User: The target is an AraC family transcriptional regulator from an Acidimicrobiia bacterium, possibly just one domain. Where does my 65-residue minibinder sit?

Target: MYEIQERMLVEQPTMVVRGTIKLEDIPTFLGRAYHMVDSQIRDSGAHVVGEPFARYRCLDGEYREFEVEAGVPVVLAVSGHGGVEASVLPAGPAAVTVHTGPYERMEPAYDALNAWLDEHGGNADGPAWEVYHTDPNAQPDPATWRTEIVQPYKEVPRS

Starting binder: LSGKRLRKRVRVSPNISVEATVTPEGYTIKLYKAGDDDEADDNKAALILRLAARLVWQLERELFN

The predicted pose of the binder on its target:
Amino acid sequence: MYEIQERMLVEQPTMVVRGTIKLEDIPTFLGRAYHMVDSQIRDSGAHVVGEPFARYRCLDGEYREFEVEAGVPVVLAVSGHGGVEASVLPAGPAAVTVHTGPYERMEPAYDALNAWLDEHGGNADGPAWEVYHTDPNAQPDPATWRTEIVQPYKEVPRS
Amino acid sequence: LSGKRLRKRVRVSPNISVEATVTPEGYTIKLYKAGDDDEADDNKAALILRLAARLVWQLERELFN
Repeated sequence: MYEIQERMLVEQPTMVVRGTIKLEDIPTFLGRAYHMVDSQIRDSGAHVVGEPFARYRCLDGEYREFEVEAGVPVVLAVSGHGGVEASVLPAGPAAVTVHTGPYERMEPAYDALNAWLDEHGGNADGPAWEVYHTDPNAQPDPATWRTEIVQPYKEVPRS
Repeated sequence: LSGKRLRKRVRVSPNISVEATVTPEGYTIKLYKAGDDDEADDNKAALILRLAARLVWQLERELFN
């Protein structure tokens, strides 16, 4: 059972890597993306203010190719270098929940977010993103992993 | 480690599974999808992508430990 919280987001500066990536290349891409971001943060002295996140969009109904955005929130984005870019996460209302446990059990969390939007007369406003509160290298037991899902939405006007 | 192969298939949703295979030389990912009439779904994309990446990570850890 997932508790859905309504949150009013403020615009959040980020440093990210983006790519249009085939499914088979995703593991390699994500590893490199976060490494590149970490390197630029160290080199520039940018101040990280939250946990790593990723935002995904599928490009077709066969799930062969995806647009992927992976990075960290920062106090102030600096000019990007190489493949690392300054970006933002949007302001506005969002539905938020936290999944505890292995990733293969996360579909019900997304189902709960969608059901909440239906009950509140809202529509998704762009793709959700995931915030990873647990570092698997430090906490290898999947039962302990915490993944926050943030879904921006717009209220649908009622008659 | 030569000849070692680890493989795991995990269901993402009723009609979608992700399978990772890892060897010392690399990895492969397969997607198993039933039905052809599903529209693109960004939330399902997130489930598939994250699981694929984490399965490979998990299997590599098991293989090399």

Expert: Its helix and neighboring strands cover a site rich in aromatics, including the target's Tyr56, Tyr63, Phe66, Tyr103 and Tyr110, alongside acidic Glu130. All structures and binding effects here come from computed models, not measurements. Each mutant is compared with the incumbent, the best binder so far.

User: Does I48W make the binder–target association less stable?

Expert: Yes, predicted association becomes much less stable. Binder helix residue Ile48 rests against target Leu23 and Tyr63. With tryptophan, no reliable complex emerges, suggesting that the indole is too bulky there.

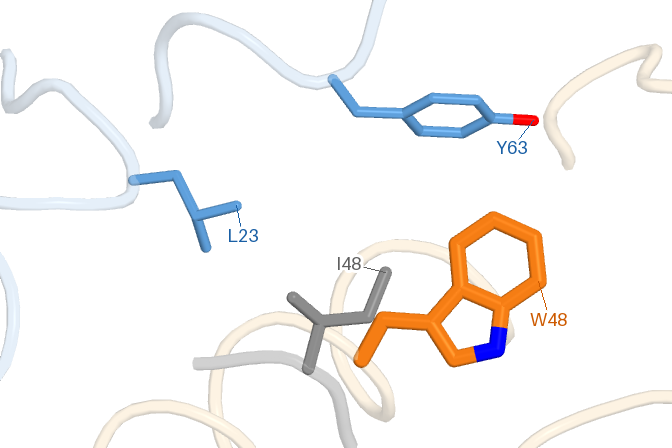
I48W beside target Leu23 and Tyr63, with old side chains gray, new ones orange and target residues blue. Here and below, any dashes link polar atoms that lie close in one sampled model; the text counts only contacts that most of the models share.

User: What is the expected affinity change for I16F with A45D and L47Q?

Expert: A large predicted decrease. The binder's Ile16 touches target Tyr63, its Ala45 nestles against Cys58, Tyr63 and Phe66, and its Leu47 meets Met106, Glu107 and Tyr110. The mutant's placement is uncertain. Burying polar groups is plausibly costly, but no mutation is isolated.

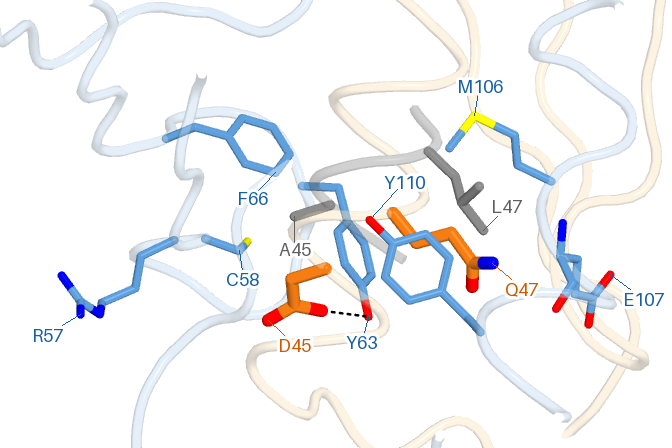
A45D and L47Q with target Cys58, Tyr63, Phe66, Met106 and Tyr110.

User: Tell me whether the K33Y, L47E, R54L mutant gains or loses affinity.

Expert: It loses much of its predicted affinity and has no dependable docking. Binder Lys33 normally contacts target Tyr63, and binder Arg54 hydrogen-bonds to target Tyr103. One suspect is the glutamate replacing Leu47, which puts negative charge near target Glu107.

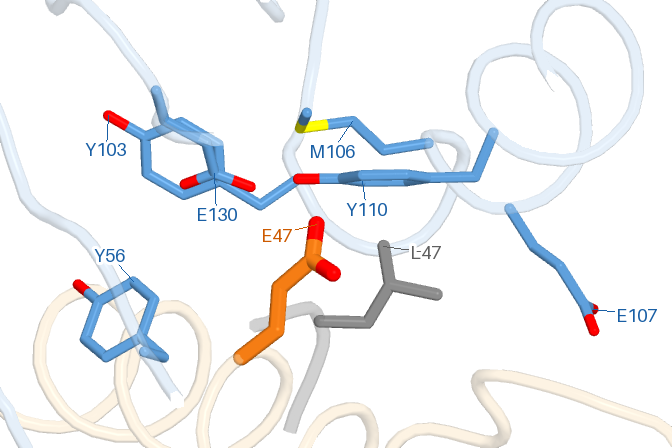
L47E overlaid on the incumbent's pose, near target Met106, Glu107 and Tyr110.

User: Before I put R50V on the order sheet, does it hurt binding?

Expert: Yes, predicted binding suffers badly. Arg50 extends from the binder helix along target Tyr103 and Met106, forming a salt bridge with Glu130. Valine has neither the reach nor the charge, which probably explains why no convincing complex remains.

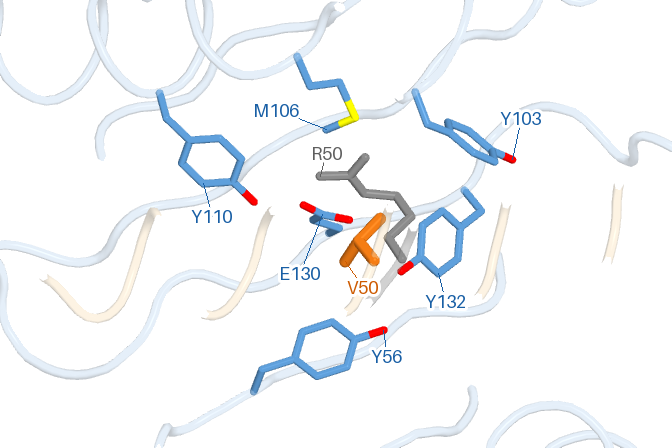
R50V among target Tyr103, Met106 and Glu130.

User: Evaluate the effect of I29H, I48W and L49V on affinity.

Expert: Predicted affinity decreases sharply, with no settled binding mode. Binder Ile29 lies against target Leu23, Glu24 and Pro27, and binder Leu49 against Ile26, Tyr56 and Phe66. I48W is already damaging alone, so this says little about its companions.

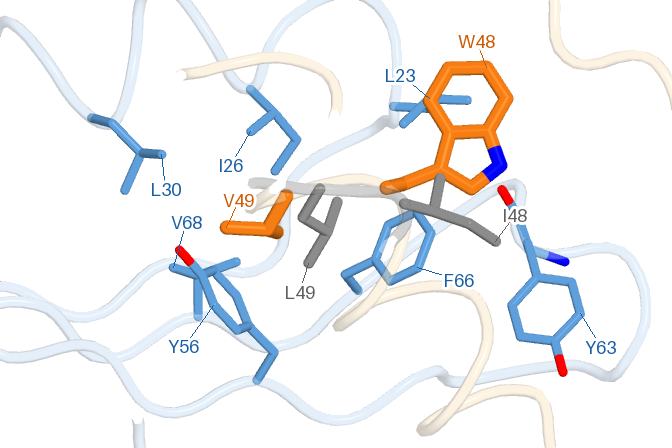
L49V and I48W superimposed on the incumbent's pose, with target Leu23, Ile26, Tyr56, Tyr63 and Phe66.

User: Do D42E, K44L and R54W make the association less stable?

Expert: Yes, far less stable in the model, which cannot place the mutant reliably. Binder Asp42 hydrogen-bonds to the target's Cys58 backbone, while binder Lys44 and Arg54 lean on target Tyr63 and Tyr103, respectively. Longer glutamate could misalign that bond, or tryptophan could crowd its neighbors.

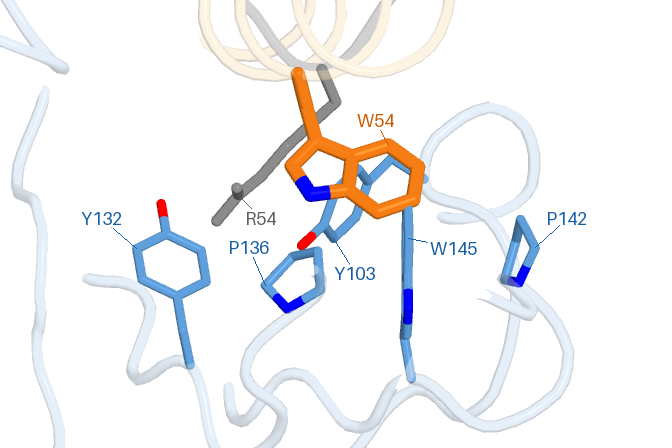
R54W set onto the incumbent's pose, near target Tyr103, Pro136 and Trp145.

User: What affinity change is expected from L31V, A45F and R50A?

Expert: A steep predicted decrease, leaving no trustworthy pose. Binder Leu31 and Ala45 both touch target Tyr63, and phenylalanine may overfill the alanine's niche. R50A, like R50V, also removes the charge that pairs with target Glu130.

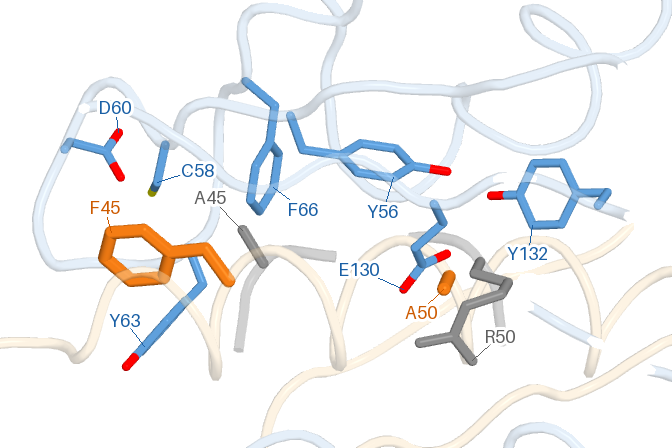
R50A and A45F with target Tyr56, Cys58, Tyr63, Phe66 and Glu130.

User: Does the S13E, A40G, I48E mutant gain or lose affinity?

Expert: It loses heavily in the prediction, and its position is unresolved. Binder Ser13 only grazes target Glu107, and binder Ala40 merely brushes the loop around target Asp60. The likelier cause is charged glutamate replacing Ile48 against target Leu23 and Tyr63.

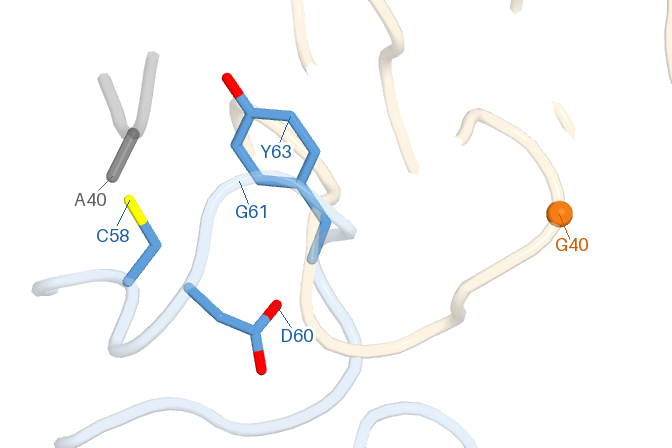
A40G mapped onto the incumbent's pose, beside target Cys58, Asp60, Gly61 and Tyr63.

User: Before I order Y27G with D42L and A46F, does it hurt binding?

Expert: Yes, predicted binding suffers severely, with no credible arrangement. Binder strand residue Tyr27 covers target Pro27 and hydrogen-bonds to Glu24 and Thr28, which glycine cannot reproduce. Leucine likewise lacks Asp42's polar group, and phenylalanine adds bulk where binder Ala46 meets target Tyr56. Any could contribute.

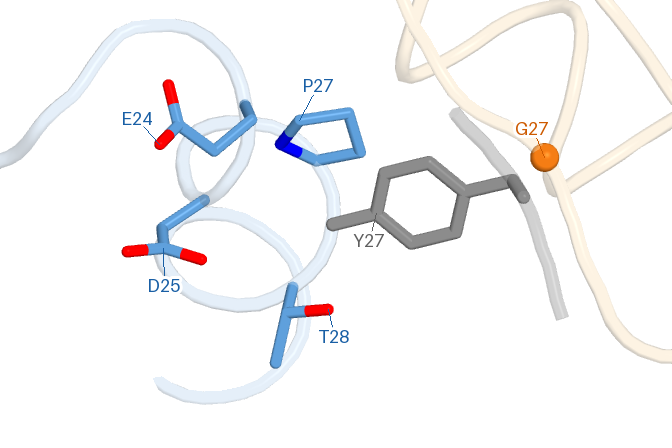
Y27G placed on the incumbent's pose, beside target Glu24, Pro27 and Thr28.

User: Evaluate Y27R, L49Y and R50E together.

Expert: Computed affinity decreases greatly, and the docking is unreliable. The binder loses its ring over target Pro27 and adds one facing target Ile26 and Tyr56. R50E is particularly suspect, since it could turn attraction to target Glu130 into repulsion.

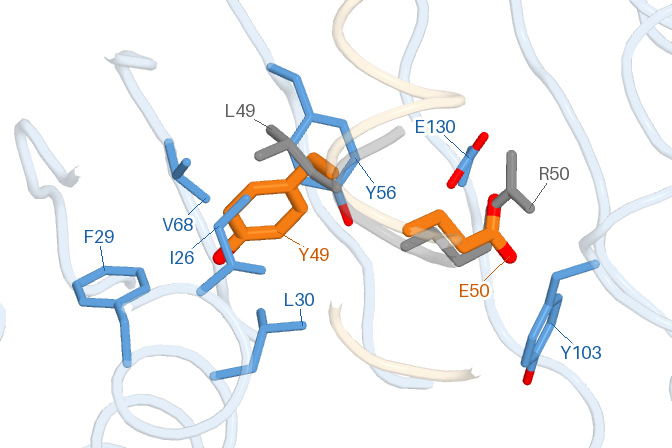
L49Y and R50E with target Ile26, Tyr56, Tyr103 and Glu130.

User: Does R11N make the association less stable?

Expert: No, predicted stability is about the same. Arginine and asparagine alike only skim target Glu104 from this binder strand, so the charge seems dispensable. The starting design remains the incumbent.

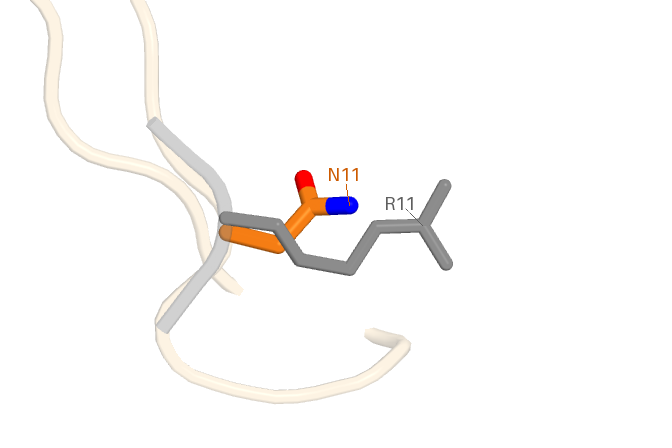
R11N, with no target residue close enough to be drawn.

User: What is the expected affinity change for A34S, L49P and L51Y?

Expert: A predicted increase, making this the new incumbent. Binder Tyr51 keeps leucine's contacts with target Tyr103 and Glu104 and adds hydrogen bonds to their backbone. Binder Pro49 still meets target Ile26, Tyr56 and Phe66, while loop position 34 makes no lasting contact before or after.

Elsewhere, binder Asp41 and Asn43 gain hydrogen bonds to target Asn114, and Asn43 to Gln151, while bonds to the target's Cys58 and Tyr63 backbone disappear. Tyrosine is a plausible contributor, but the credit is inseparable.

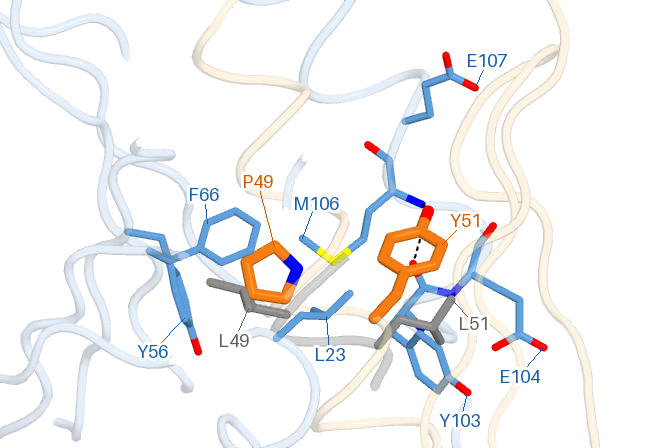
L49P and L51Y with target Tyr56, Phe66, Tyr103 and Glu104.

User: Does adding P49A gain or lose affinity?

Expert: It gains predicted affinity and becomes the incumbent. Alanine touches the same target Ile26, Tyr56 and Phe66, but restores the backbone NH that proline lacks, probably steadying the binder helix. Binder Asp42 regains its bond to target Cys58 and binder Ala40 settles against target Asp60, although the bonds from binder Asp41 to target Asn114 and binder Asn43 to target Gln151 lapse.

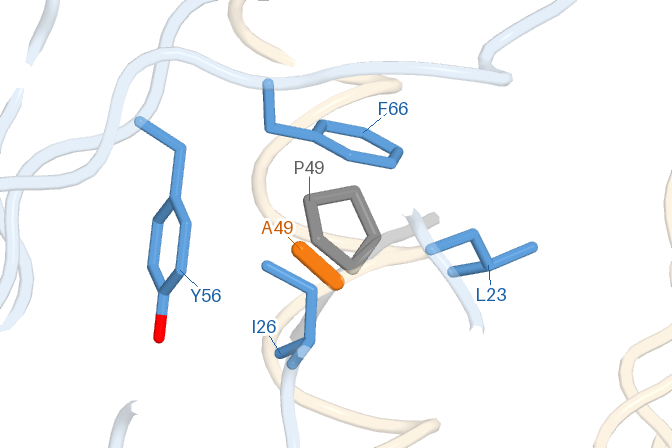
P49A among target Leu23, Ile26, Tyr56 and Phe66.

User: Before Y27V, N43L and V56L go on the order sheet, do they hurt binding?

Expert: Yes, modelled binding suffers greatly, with no well-defined complex. Binder Asn43 contacts target Tyr110, and binder Val56 and Tyr27 share target Pro27. Valine cannot supply tyrosine's side-chain hydrogen bonds, one possible cause among these changes.

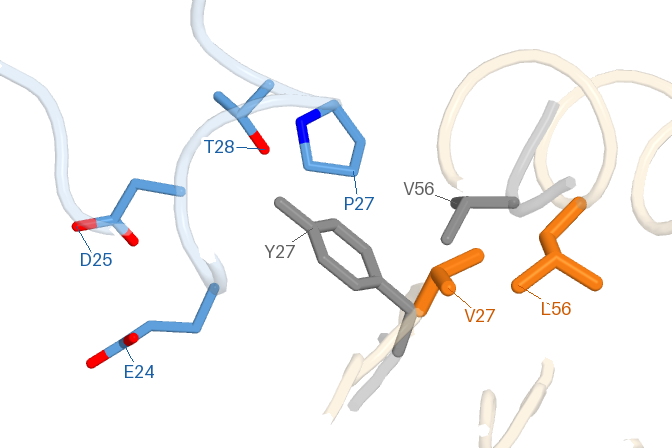
Y27V and V56L overlaid on the incumbent's pose, near target Glu24, Pro27 and Thr28.

User: Evaluate the effect of A53Y, R54V and W57V.

Expert: No discernible effect on predicted affinity, so the incumbent stays. Binder Tyr53 keeps alanine's contact with target Pro27 and adds Leu30. Binder Val54 retains target Tyr103 and adds Trp145. Binder Val57 meets target Pro136, giving up tryptophan's Leu30 contact and hydrogen bond to Pro27. Gains and losses may cancel.

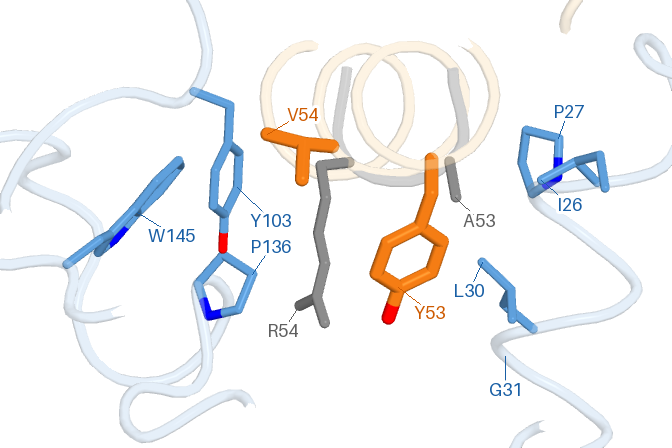
A53Y and R54V with target Pro27, Leu30, Tyr103 and Trp145.

User: Do N43D, K44E and I48R make the association less stable?

Expert: Yes, predicted association is far less stable, and the binder's location becomes uncertain. Acids replace binder Asn43 and Lys44 beside target Tyr110 and Tyr63, respectively. Arginine replaces Ile48 against target Leu23, Tyr63 and Phe66, where burying charge is probably costly.

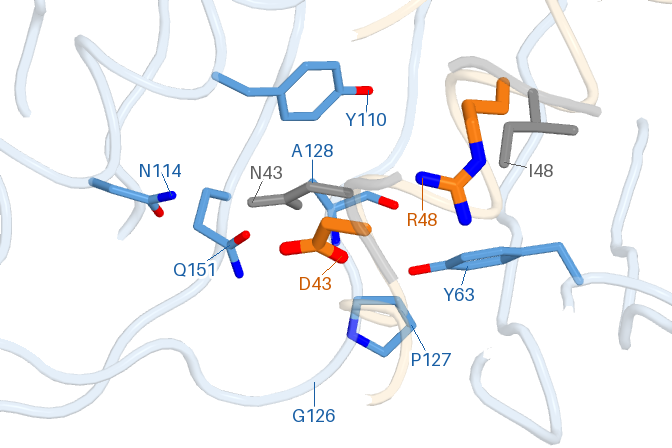
I48R and N43D superimposed on the incumbent's pose, with target Tyr63, Tyr110, Asn114 and Gln151.

User: Which design is best overall?

Expert: The one carrying A34S, L49A and L51Y, predicted to bind far better than the start.

Final binder: LSGKRLRKRVRVSPNISVEATVTPEGYTIKLYKSGDDDEADDNKAALIARYAARLVWQLERELFN

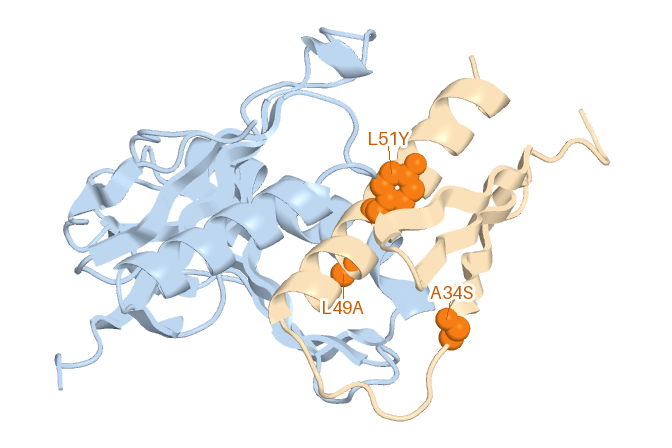
The final complex, target pale blue and binder pale orange, with side chains that differ from the start as orange spheres.

User: What does this target want from a binder?

Expert: The predictions favor a helix presenting Ile48 to the target's Leu23, Tyr63 and Phe66, and long, positive Arg50 to its Glu130. Single mutations support both. At binder position 49, alanine beats proline.

With less certainty, they favor small binder residues at 45 and 46, hydrophobic Leu47, Tyr51 against target Tyr103 and Glu104, and hydrogen bonding from binder Tyr27 and Asp42. Tyr51's own backbone bonds are absent from the final model, so its benefit remains unexplained. Binder position 11 tolerates change, as do 53, 54 and 57 when changed together.

Avoid tryptophan at 48 and losing the arginine at 50, and be wary of charge at 45, 47 or 48.